Target sequence, cytochrome c from Croceibacterium: MIRRTLTMFALSTALAACTSGEPAKPIKDYMAQDVQPTAEIYWNAVQFISDESGDHDIEPQTDAEWADVAQAAARLGEIGKELKDPAYSDTRGSGWNDFADGLIKISADAEAAAKAKDPDKVFEVGGTMYSVCSACHEAYPAETPETGADATSTG
Starting binder sequence, an 82-residue minibinder: SRQRELFYRVQREVGFDKLADEFNRYLAERLGIDPKELPFLGFNFFQSIFVEALSETDDPDEVIRLMKEKADEILEEARRRQ

Co-folded model of the target and the binder:
């Protein structure tokens, strides 16, 4: 009968991985609090304005300002991935994921333009990004909570 | 850049500086957002239709024509809702 009591210090502390357990935001709040402010950072970074006083440029003037624009673009790409989360994509069909993929793709171009510090390209991509956002909003307008129609699988 | 210079010309030919506030208020109201919180929304929309026009043609005069047409359409829609 061999009995050995070896006390090994398990260096593995039980890391309480307390994920906050926060439920996904309602889509309306997510759009207002996360998506819109991030998109505005990108759209407002470069503007080419002509008015009564002449032609005026708004564009990033420091490396830090350019990095903020690139970071906003990268966040829009992550937002696109998050929109595919079941909390948002369930009940909305494959069209929702197609729009999310469109956002991911244009956000990659947006980030590349900002990293290149190319204000003409940031302006161009920003215009296309607006069109992508607008198309999704037309297909999935802000909804009342009522779901009076049965969810039908057409596929 | 030549595209930047064309965008300045489009703004002058359309008279966008006189329309910008009307566009902004109309678009922000459709989103349910205070226009003062999105002062460039109308401008960003105008930017988007300019980029679209460039995808359709390389002719500067045609770009200006398309932009005038789009601006008139939006203005007509905005005023019809009043």
């Amino acid at each position: 009968m061999i009995r050995r009591t070896l006390t090994m210090f398990a260096l593995s502390t039980a890391l309480a991985a307390c994920t906050s357990g926060e439920p996904a935001k309602p889509i309306k709040d997510y759009m207002a609090q996360d998506v819109q402010p991030t998109a505005e950072i990108y759209w407002n970074a470069v503007q080419f304005i002509s008015d009564e006083s002449g032609d005026h440029d708004i564009e990033p003037q420091t490396d830090a300002e350019w990095a903020d624009v690139a970071q906003a673009a990268a966040r829009l790409g992550e937002i696109g991935k998050e929109l595919k989360d079941p909390a948002y994509s369930d009940t909305r069909g494959s069209g929702w994921n197609d729009f999310a993929d469109g956002l991911i793709k244009i956000s990659a171009d947006a980030e590349a333009a900002a990293k290149a510090k190319d204000p003409d390209k940031v302006f161009e991509v920003g215009g296309t990004m607006y069109s992508v956002c607008s198309a999704c909003h037309e297909a999935y307008p802000a909804e009342t909570p009522e779901t009076g129609a049965d969810a039908t699988s057409t596929g | 850049s030549r595209q930047r210079e064309l965008f300045y010309r489009v703004q002058r030919e359309v008279g966008f500086d006189k329309l910008a506030d009307e566009f902004n208020r109309y678009l922000a109201e459709r989103l349910g957002i205070d226009p003062k919180e999105l002062p460039f929304l109308g401008f960003n929309f105008f930017q988007s239709i300019f980029v679209e026009a460039l995808s359709e043609t390389d002719d500067p005069d045609e770009v200006i024509r398309l932009m005038k047409e789009k601006a008139d359409e939006i203005l007509e829609e905005a005023r019809r809702r009043q």

Structures and outcomes here are all computed: a structure prediction model scores each interface, and that score, not an assay, decides what counts as tighter or weaker, so whether any of these designs really binds is unknown.

Trial 1 tested p.Tyr8Lys/p.Gln47Tyr. In the parent sequence, which at this point was the starting design, Tyr8 on helix 1 lay against the target's Phe48, Ile49, Ser50 and Asp55 and hydrogen-bonded to its Asp57. Gln47 on helix 3 used its side chain to hydrogen-bond to the backbone of target Phe123, and also touched Gly127. The double variant is predicted to bind much more weakly. A variant replaces the parent sequence only when it is predicted to bind more tightly, so this one was dropped. The model gave no reliable placement for it, so its new contacts can't be read. One likely factor is that lysine, though suited by charge to the nearby acids, has no aromatic ring to cover Phe48.

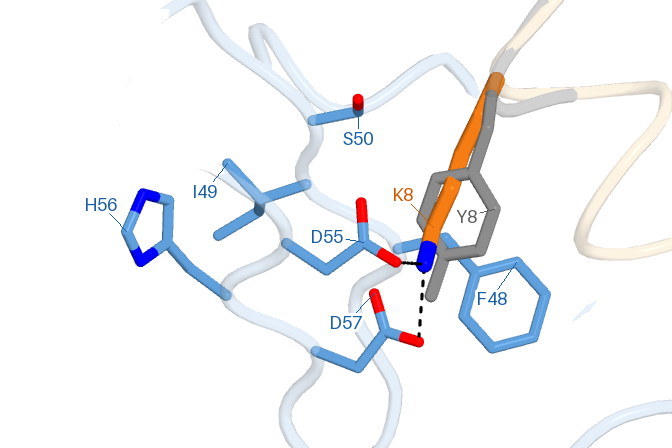
Close-up of p.Tyr8Lys, with the old side chain in gray, the new one in orange and the target's Phe48, Ile49, Ser50, Asp55, His56 and Asp57 in blue. Here and below, any dashes link polar atoms that lie close in one sampled model; the description keeps to bonds found in a majority of the models.

Trial 2 paired p.Tyr8Trp/p.Asn44Leu. Tyr8 had the contacts just described; Asn44, on helix 3, sat against the target's Trp43 and Tyr130. This variant, too, is predicted to bind much more weakly, and its pose was too uncertain to interpret. Tryptophan keeps an aromatic surface but is larger than tyrosine and lacks its hydroxyl, so it may not have suited the same space. The swap at Asn44 may have contributed just as much.

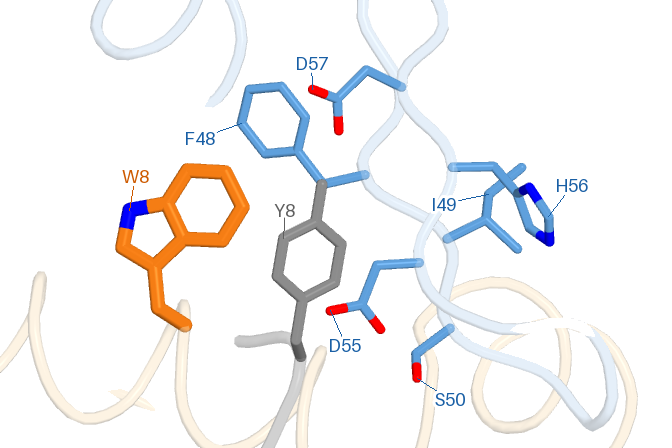
Close-up of p.Tyr8Trp, laid onto the earlier design's pose, with the target's Phe48, Ile49, Ser50, Asp55, His56 and Asp57.

Trial 3 brought back the leucine with a different partner: p.Lys18Glu/p.Asn44Leu. Lys18, on helix 2, had no lasting contact with the target, while Asn44 touched Trp43 and Tyr130 as before. The pair is predicted to bind much more weakly, again without a dependable pose. Leucine at position 44 has now appeared in two poor variants, but never alone. Leucine gives up asparagine's polar group, and glutamate puts a negative charge on a binder facing several target acids; either could have hurt.

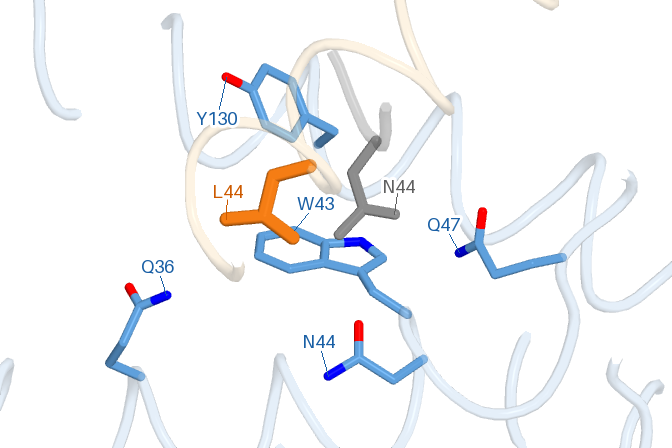
Close-up of p.Asn44Leu, laid onto the earlier design's pose, with the target's Gln36, Trp43, Asn44, Gln47 and Tyr130.

Trial 4 changed two helix 1 neighbors, p.Arg4His/p.Phe7Ile. Arg4 lay on target Phe48 and formed salt bridges with Asp57 and Asp120. Phe7 was in contact with Phe48 and Phe123. The result is predicted to bind much more weakly, and the model could not place it with confidence. Histidine is shorter than arginine and often uncharged, so a weaker hold on the two aspartates is a reasonable guess. Isoleucine also removed a ring from a greasy patch, and the trial cannot separate the two effects.

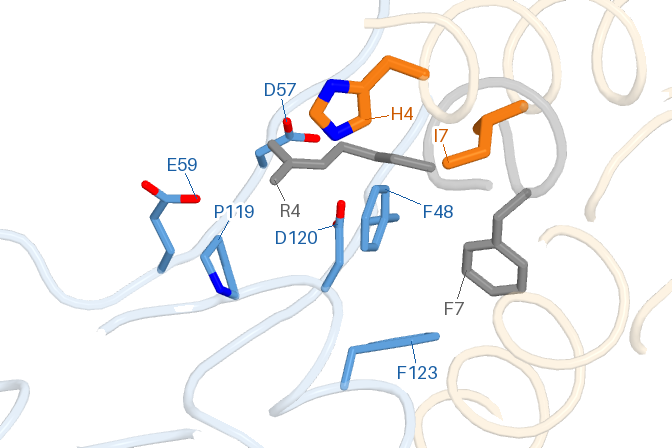
Close-up of p.Arg4His/p.Phe7Ile, with the target's Phe48, Asp57, Glu59, Pro119, Asp120 and Phe123.

Trial 5 combined p.Tyr8Glu/p.Phe45His. Tyr8 held its usual place over Phe48, Ile49, Ser50 and Asp55, bonded to Asp57; Phe45, on helix 3, rested against target Tyr130. The variant is predicted to bind much more weakly, with no trustworthy pose to examine. Glutamate would put a negative charge beside Asp55 and Asp57, so repulsion is a likely part of the cost.

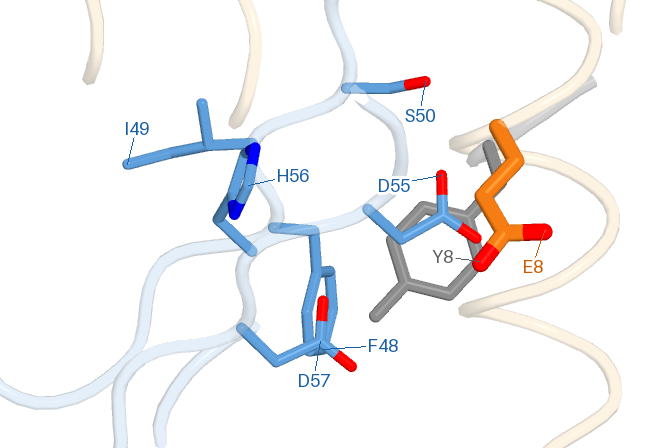
Close-up of p.Tyr8Glu, with the target's Phe48, Ile49, Ser50, Asp55, His56 and Asp57.

Trial 6 made two swaps on helix 3, p.Phe43Val/p.Val51Asn. Phe43 covered the target's Gln47 and Ile49, and Val51 sat against Glu124 and Gly127. The variant is predicted to bind more weakly, though the drop was smaller than in the earlier trials. Here the pose was readable. Val43 had no steady contact, while the side chain of Asn51 hydrogen-bonded to the backbone of Glu124. Elsewhere, Leu31 gained target Ser134, but Ser48 lost Tyr130 and Phe50 lost Phe123. Valine is probably too small to reach what phenylalanine covered, and the new hydrogen bond did not make up the difference.

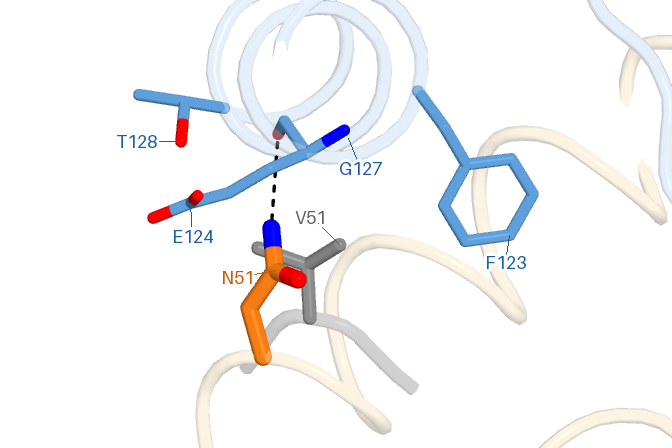
Close-up of p.Val51Asn, with the target's Phe123, Glu124, Gly127 and Thr128.

Trial 7 tried p.Ser1Glu/p.Leu41Val. Ser1, in the loop at the start of the chain, hydrogen-bonded to target Asp120, and Leu41, at the start of helix 3, touched Tyr130. The variant is predicted to bind much more weakly. Glu1 now placed its negative charge close to that of Asp120, Val41 had lost Tyr130, and Asp17 no longer touched target Asp51. Like charges at one end and a shortened side chain at the other both plausibly count against it.

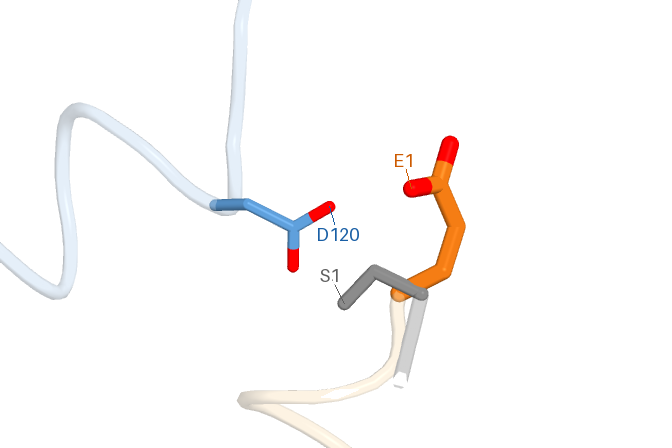
Close-up of p.Ser1Glu beside the target's Asp120.

Trial 8 joined p.Leu38Ile/p.Phe43Tyr. Leu38, in the loop before helix 3, made only marginal contact with the target's Gln36 and Glu40; Phe43 lay over Gln47 and Ile49. This variant is predicted to bind more tightly, so both swaps were carried forward into a new parent sequence. Ile38 now sat firmly against Gln36 and Glu40. Tyr43 kept Gln47 and, through its side chain, hydrogen-bonded to the backbone of Phe48, though it lost Ile49. Lys18 also gained a salt bridge to target Glu52. Tyrosine keeps the ring and adds a polar group, which probably helped, but the share owed to each swap is unknown.

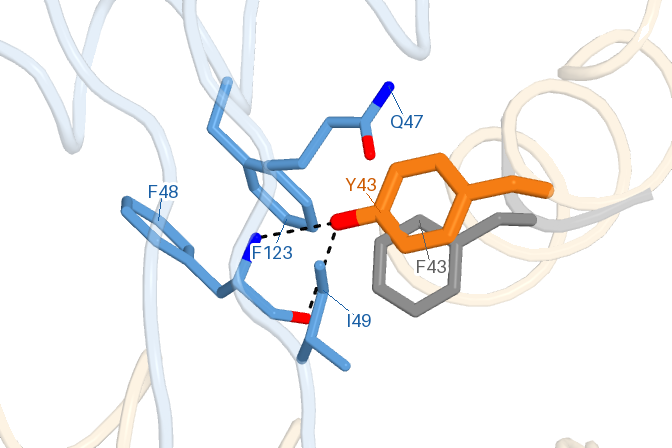
Close-up of p.Phe43Tyr, with the target's Gln47, Phe48, Ile49 and Phe123.

Trial 9 examined p.Gln3Leu/p.Arg30Leu. Neither Gln3 on helix 1 nor Arg30 on helix 2 had a steady contact with the target. The variant is predicted to bind more weakly. Leu3 did pick up target Phe123 and Glu124, while Leu30 touched nothing lasting. Meanwhile the Lys18 salt bridge to Glu52 disappeared, as did the contacts of Leu31 with His137 and of Phe40 with Asn44. The added greasy contact seems not to have paid for those losses; removing a positive charge from a binder that faces many acids may also have cost something.

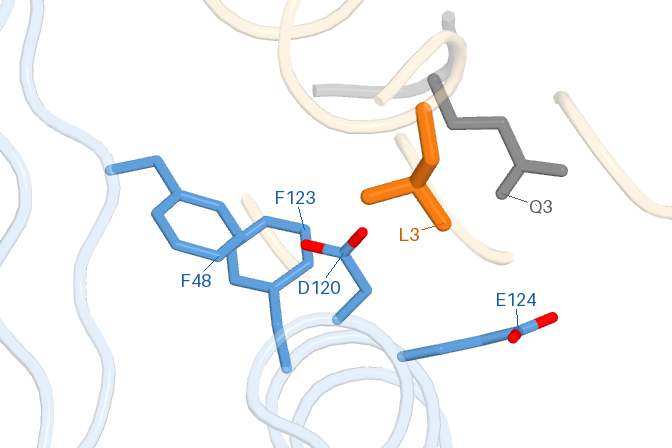
Close-up of p.Gln3Leu, with the target's Phe48, Asp120, Phe123 and Glu124.

Trial 10 paired p.Glu37Ser/p.Phe45Trp. Glu37, in the loop before helix 3, came only loosely near the target's Gln36 and Glu40, and Phe45 rested on Tyr130. The variant is predicted to bind more tightly, and both swaps joined the parent sequence. Ser37 now hydrogen-bonded to Gln36 through its own backbone, and Trp45 stayed on Tyr130, though Phe40 lost target Asn44. Losing a negative charge near Glu40 and offering Tyr130 a larger aromatic surface are both sensible explanations, but the trial does not separate them.

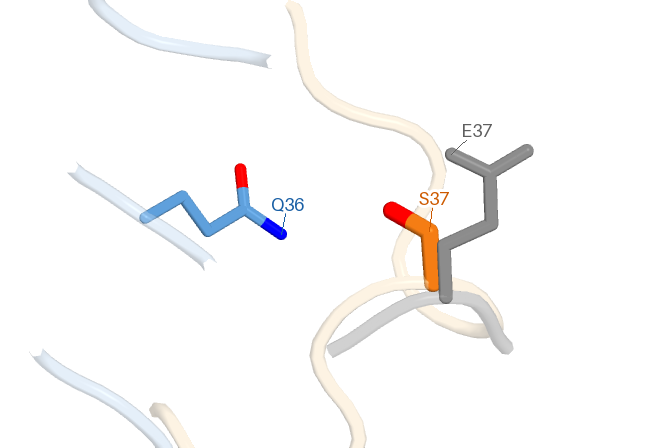
Close-up of p.Glu37Ser beside the target's Gln36.

Trial 11 carried p.Leu31Phe/p.Trp45Gln. Leu31, on helix 2, touched target His137, and the newly installed Trp45 covered Tyr130. The variant is predicted to bind much more weakly. Yet Phe31 still met His137 and Gln45 still met Tyr130; the only listed loss was the backbone hydrogen bond from Ser37 to Gln36. The contacts alone hardly explain so large a drop, though glutamine does lack tryptophan's broad aromatic face.

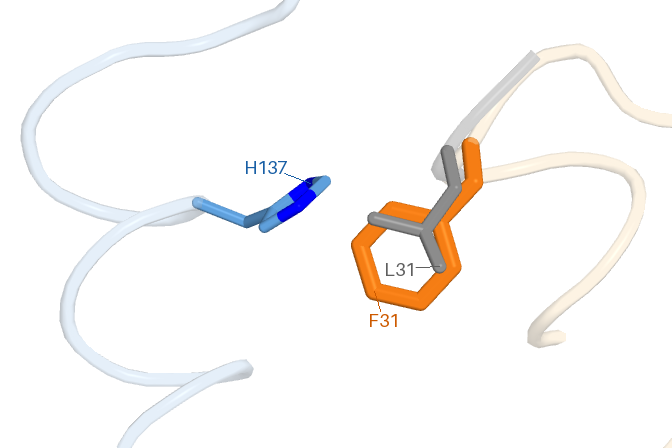
Close-up of p.Leu31Phe beside the target's His137.

Trial 12 returned to position 8 with p.Tyr8Glu/p.Phe40Leu. Tyr8 still spanned Phe48, Ile49, Ser50 and Asp55 and bonded to Asp57, while Phe40, in the loop before helix 3, touched target Gln47. The variant is predicted to bind much more weakly, and the whole binder shifted on the target. Glu8 ended up close to the like-charged Asp55, and Leu40 had no steady contact. Gln11 lost Ile49, and Ser37 lost its bond to Gln36. Charge repulsion at position 8 again fits the result.

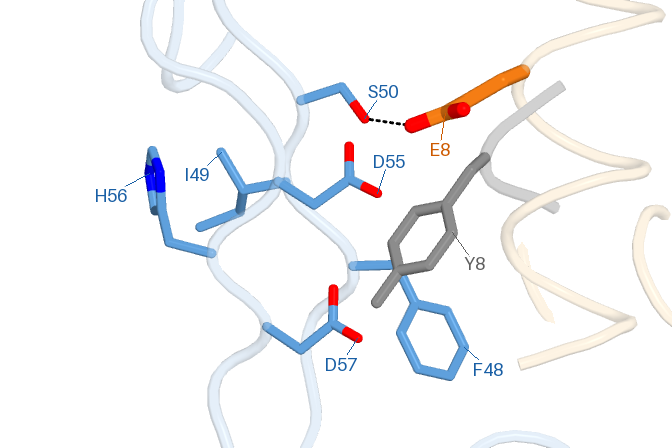
Close-up of p.Tyr8Glu, with the target's Phe48, Ile49, Ser50, Asp55, His56 and Asp57.

Trial 13 kept that leucine but changed its partner: p.Phe40Leu/p.Asn44Phe. Phe40 touched Gln47, and Asn44 lay against the target's Trp43 and Tyr130. This variant is predicted to bind about as tightly as the parent sequence, which therefore stayed in place. Leu40 made only faint contact with target Asn44 and Gln47, while Phe44 kept both Trp43 and Tyr130. An aromatic ring suits those two aromatic neighbors, which may have offset any loss at position 40.

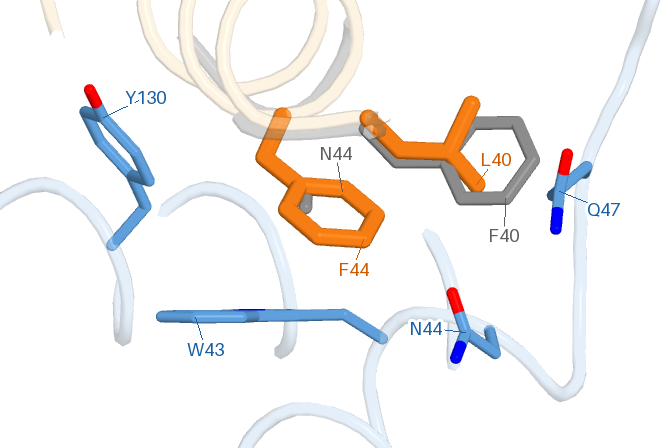
Close-up of p.Asn44Phe/p.Phe40Leu, with the target's Trp43, Asn44, Gln47 and Tyr130.

Trial 14 introduced p.Gln11Asn/p.Leu41Arg. Gln11, on helix 1, used its side chain to hydrogen-bond to the backbone of Phe48 and Ser50 and also touched Ile49; Leu41 sat on Tyr130. The variant is predicted to bind much more weakly. Arg41 actually gained a salt bridge to target Glu40, a hydrogen bond to Asn44 and contact with Trp43. Asn11, however, only grazed Phe48 and Ser50, and Tyr8 lost Ser50. Asparagine is one carbon shorter than glutamine, probably too short to keep those hydrogen bonds.

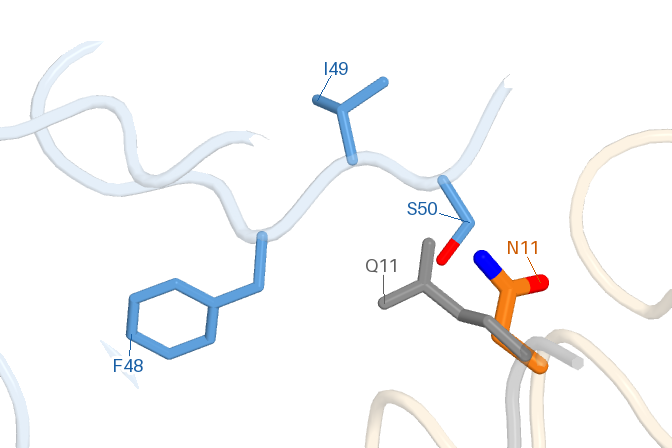
Close-up of p.Gln11Asn, with the target's Phe48, Ile49 and Ser50.

Trial 15 tested p.Tyr8Asn/p.Ile38Glu. Tyr8 had its full set of contacts, and Ile38 sat against the target's Gln36 and Glu40. The variant is predicted to bind more weakly. Asn8 kept only Ser50 and Asp55, losing Phe48, Ile49 and the bond to Asp57. Glu38 hydrogen-bonded to Gln36 but brought its charge close to that of Glu40, and Leu31 lost His137. A smaller side chain at one site and like charges at the other both fit the drop.

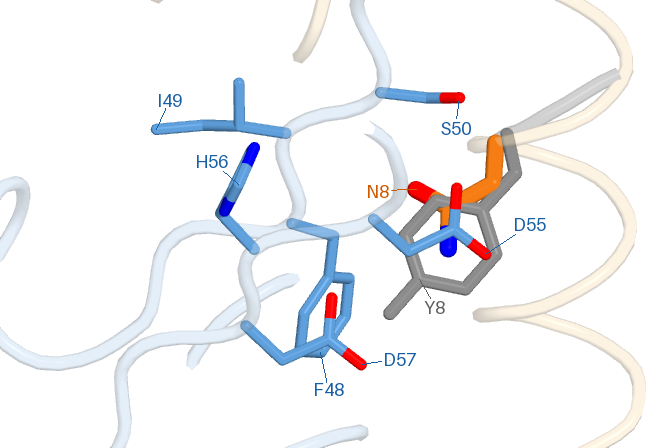
Close-up of p.Tyr8Asn, with the target's Phe48, Ile49, Ser50, Asp55, His56 and Asp57.

Trial 16 set p.Asp17Asn/p.Tyr43Asn. Asp17, on helix 2, touched target Asp51; Tyr43 covered Gln47 and hydrogen-bonded to the backbone of Phe48. The variant is predicted to bind much more weakly. Asn17 still touched Asp51, but Asn43 had no steady contact at all. The loss of tyrosine's ring and reach is the more visible change, though a part played by position 17 cannot be excluded.

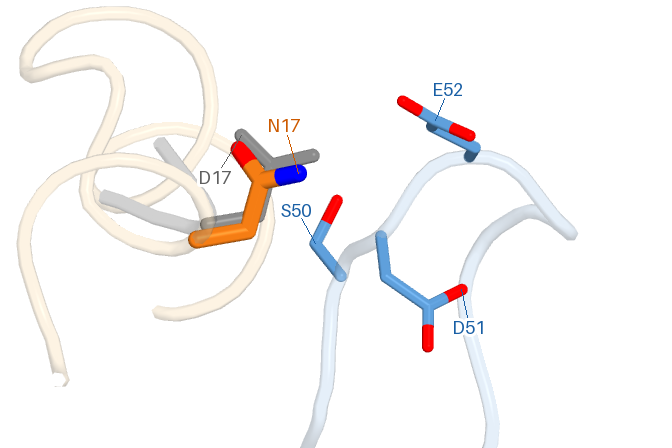
Close-up of p.Asp17Asn, with the target's Ser50, Asp51 and Glu52.

Trial 17 revisited Arg4 with p.Arg4Tyr/p.Leu41Lys. Arg4 lay on Phe48 and bridged Asp57 and Asp120, while Leu41 touched Tyr130. The variant is predicted to bind much more weakly, and its pose was not dependable. Tyrosine could still cover Phe48 but has no positive charge for the two aspartates.

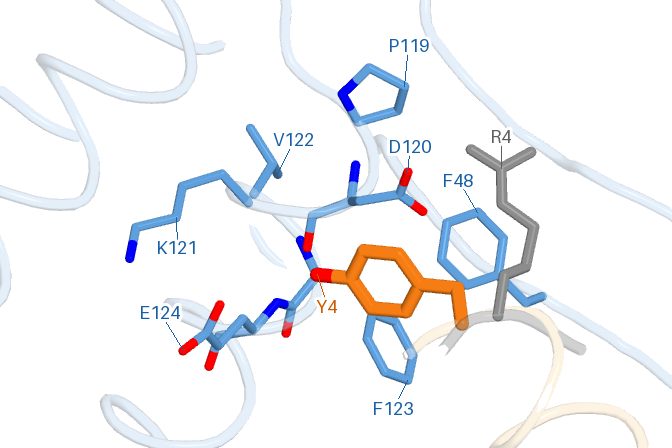
Close-up of p.Arg4Tyr, laid onto the earlier design's pose, with the target's Phe48, Pro119, Asp120, Lys121, Val122, Phe123 and Glu124.

Trial 18 used p.Arg4Met/p.Gln11Ser. Arg4 had the same two salt bridges, and Gln11 held the backbone of Phe48 and Ser50. The variant is predicted to bind much more weakly, with no pose firm enough to read. Methionine is long but uncharged, and serine is much shorter than glutamine, so both anchors were probably weakened.

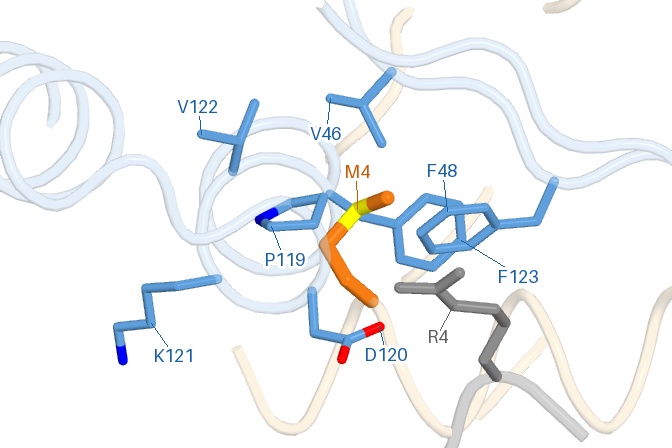
Close-up of p.Arg4Met, laid onto the earlier design's pose, with the target's Val46, Phe48, Pro119, Asp120, Lys121, Val122 and Phe123.

Trial 19 made p.Arg4Leu/p.Ser48Asp. Arg4 was again the link to Phe48, Asp57 and Asp120; Ser48, on helix 3, touched the target's Gly127 and Tyr130. The variant is predicted to bind much more weakly, and the model again found no convincing placement. Leucine cannot pair with the aspartates, and the new aspartate adds negative charge near target Glu124; either may matter.

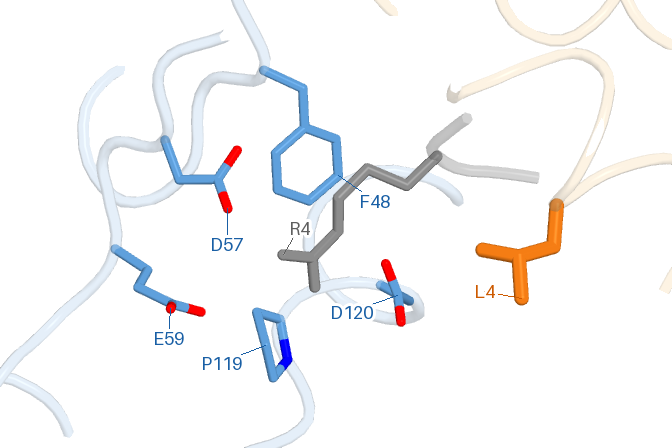
Close-up of p.Arg4Leu, laid onto the earlier design's pose, with the target's Phe48, Asp57, Glu59, Pro119 and Asp120.

The best design overall was therefore the parent sequence left by trial 10. It carries p.Glu37Ser/p.Leu38Ile/p.Phe43Tyr/p.Phe45Trp and is predicted to bind much more tightly than the starting design.

Final binder sequence: SRQRELFYRVQREVGFDKLADEFNRYLAERLGIDPKSIPFLGYNWFQSIFVEALSETDDPDEVIRLMKEKADEILEEARRRQ

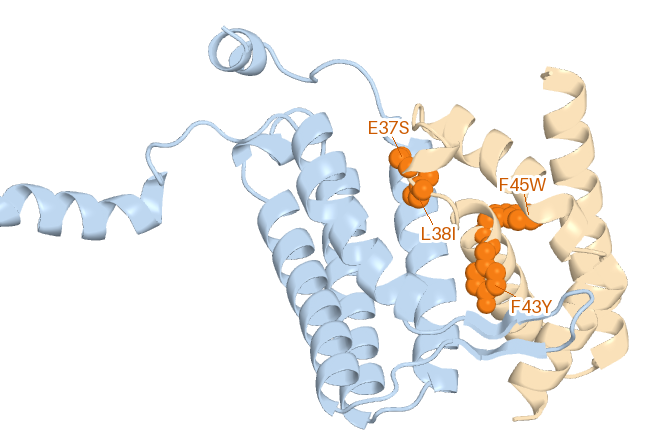
The whole final complex, with the target in pale blue, the binder in pale orange and the side chains that differ from the start as orange spheres.

The predictions favor a binder that meets this target with aromatic rings, a few well-placed polar groups and positive charge near its acids. On helix 1, position 4 appears to want arginine, for Asp57 and Asp120: histidine, tyrosine, methionine and leucine all fared badly, though always beside another swap. Position 8 favors tyrosine, which joins a ring over Phe48 to a hydrogen bond with Asp57; lysine, tryptophan, glutamate and asparagine all did worse in pairs. Position 11 favors glutamine, long enough to reach the backbone of Phe48 and Ser50.

On helix 3, position 43 favors an aromatic side chain, with tyrosine in the best design, while valine and asparagine lost contact. Position 45 favors a broad ring against Tyr130, and tryptophan was part of an improvement. Position 44 accepted phenylalanine at no clear cost, but not leucine in the pairs tried. Position 41 did best with its original leucine, even when arginine there gained contacts. In the loop before that helix, serine at 37 and isoleucine at 38 belong to the best design.

What to avoid, on these predictions, is negative charge facing the target's acids, as with glutamate at positions 1, 8 and 38, and short side chains where reach matters. New contacts alone are no guarantee, as leucine at position 3 showed. Because every trial changed two residues at once, these lessons are best tested next with single swaps.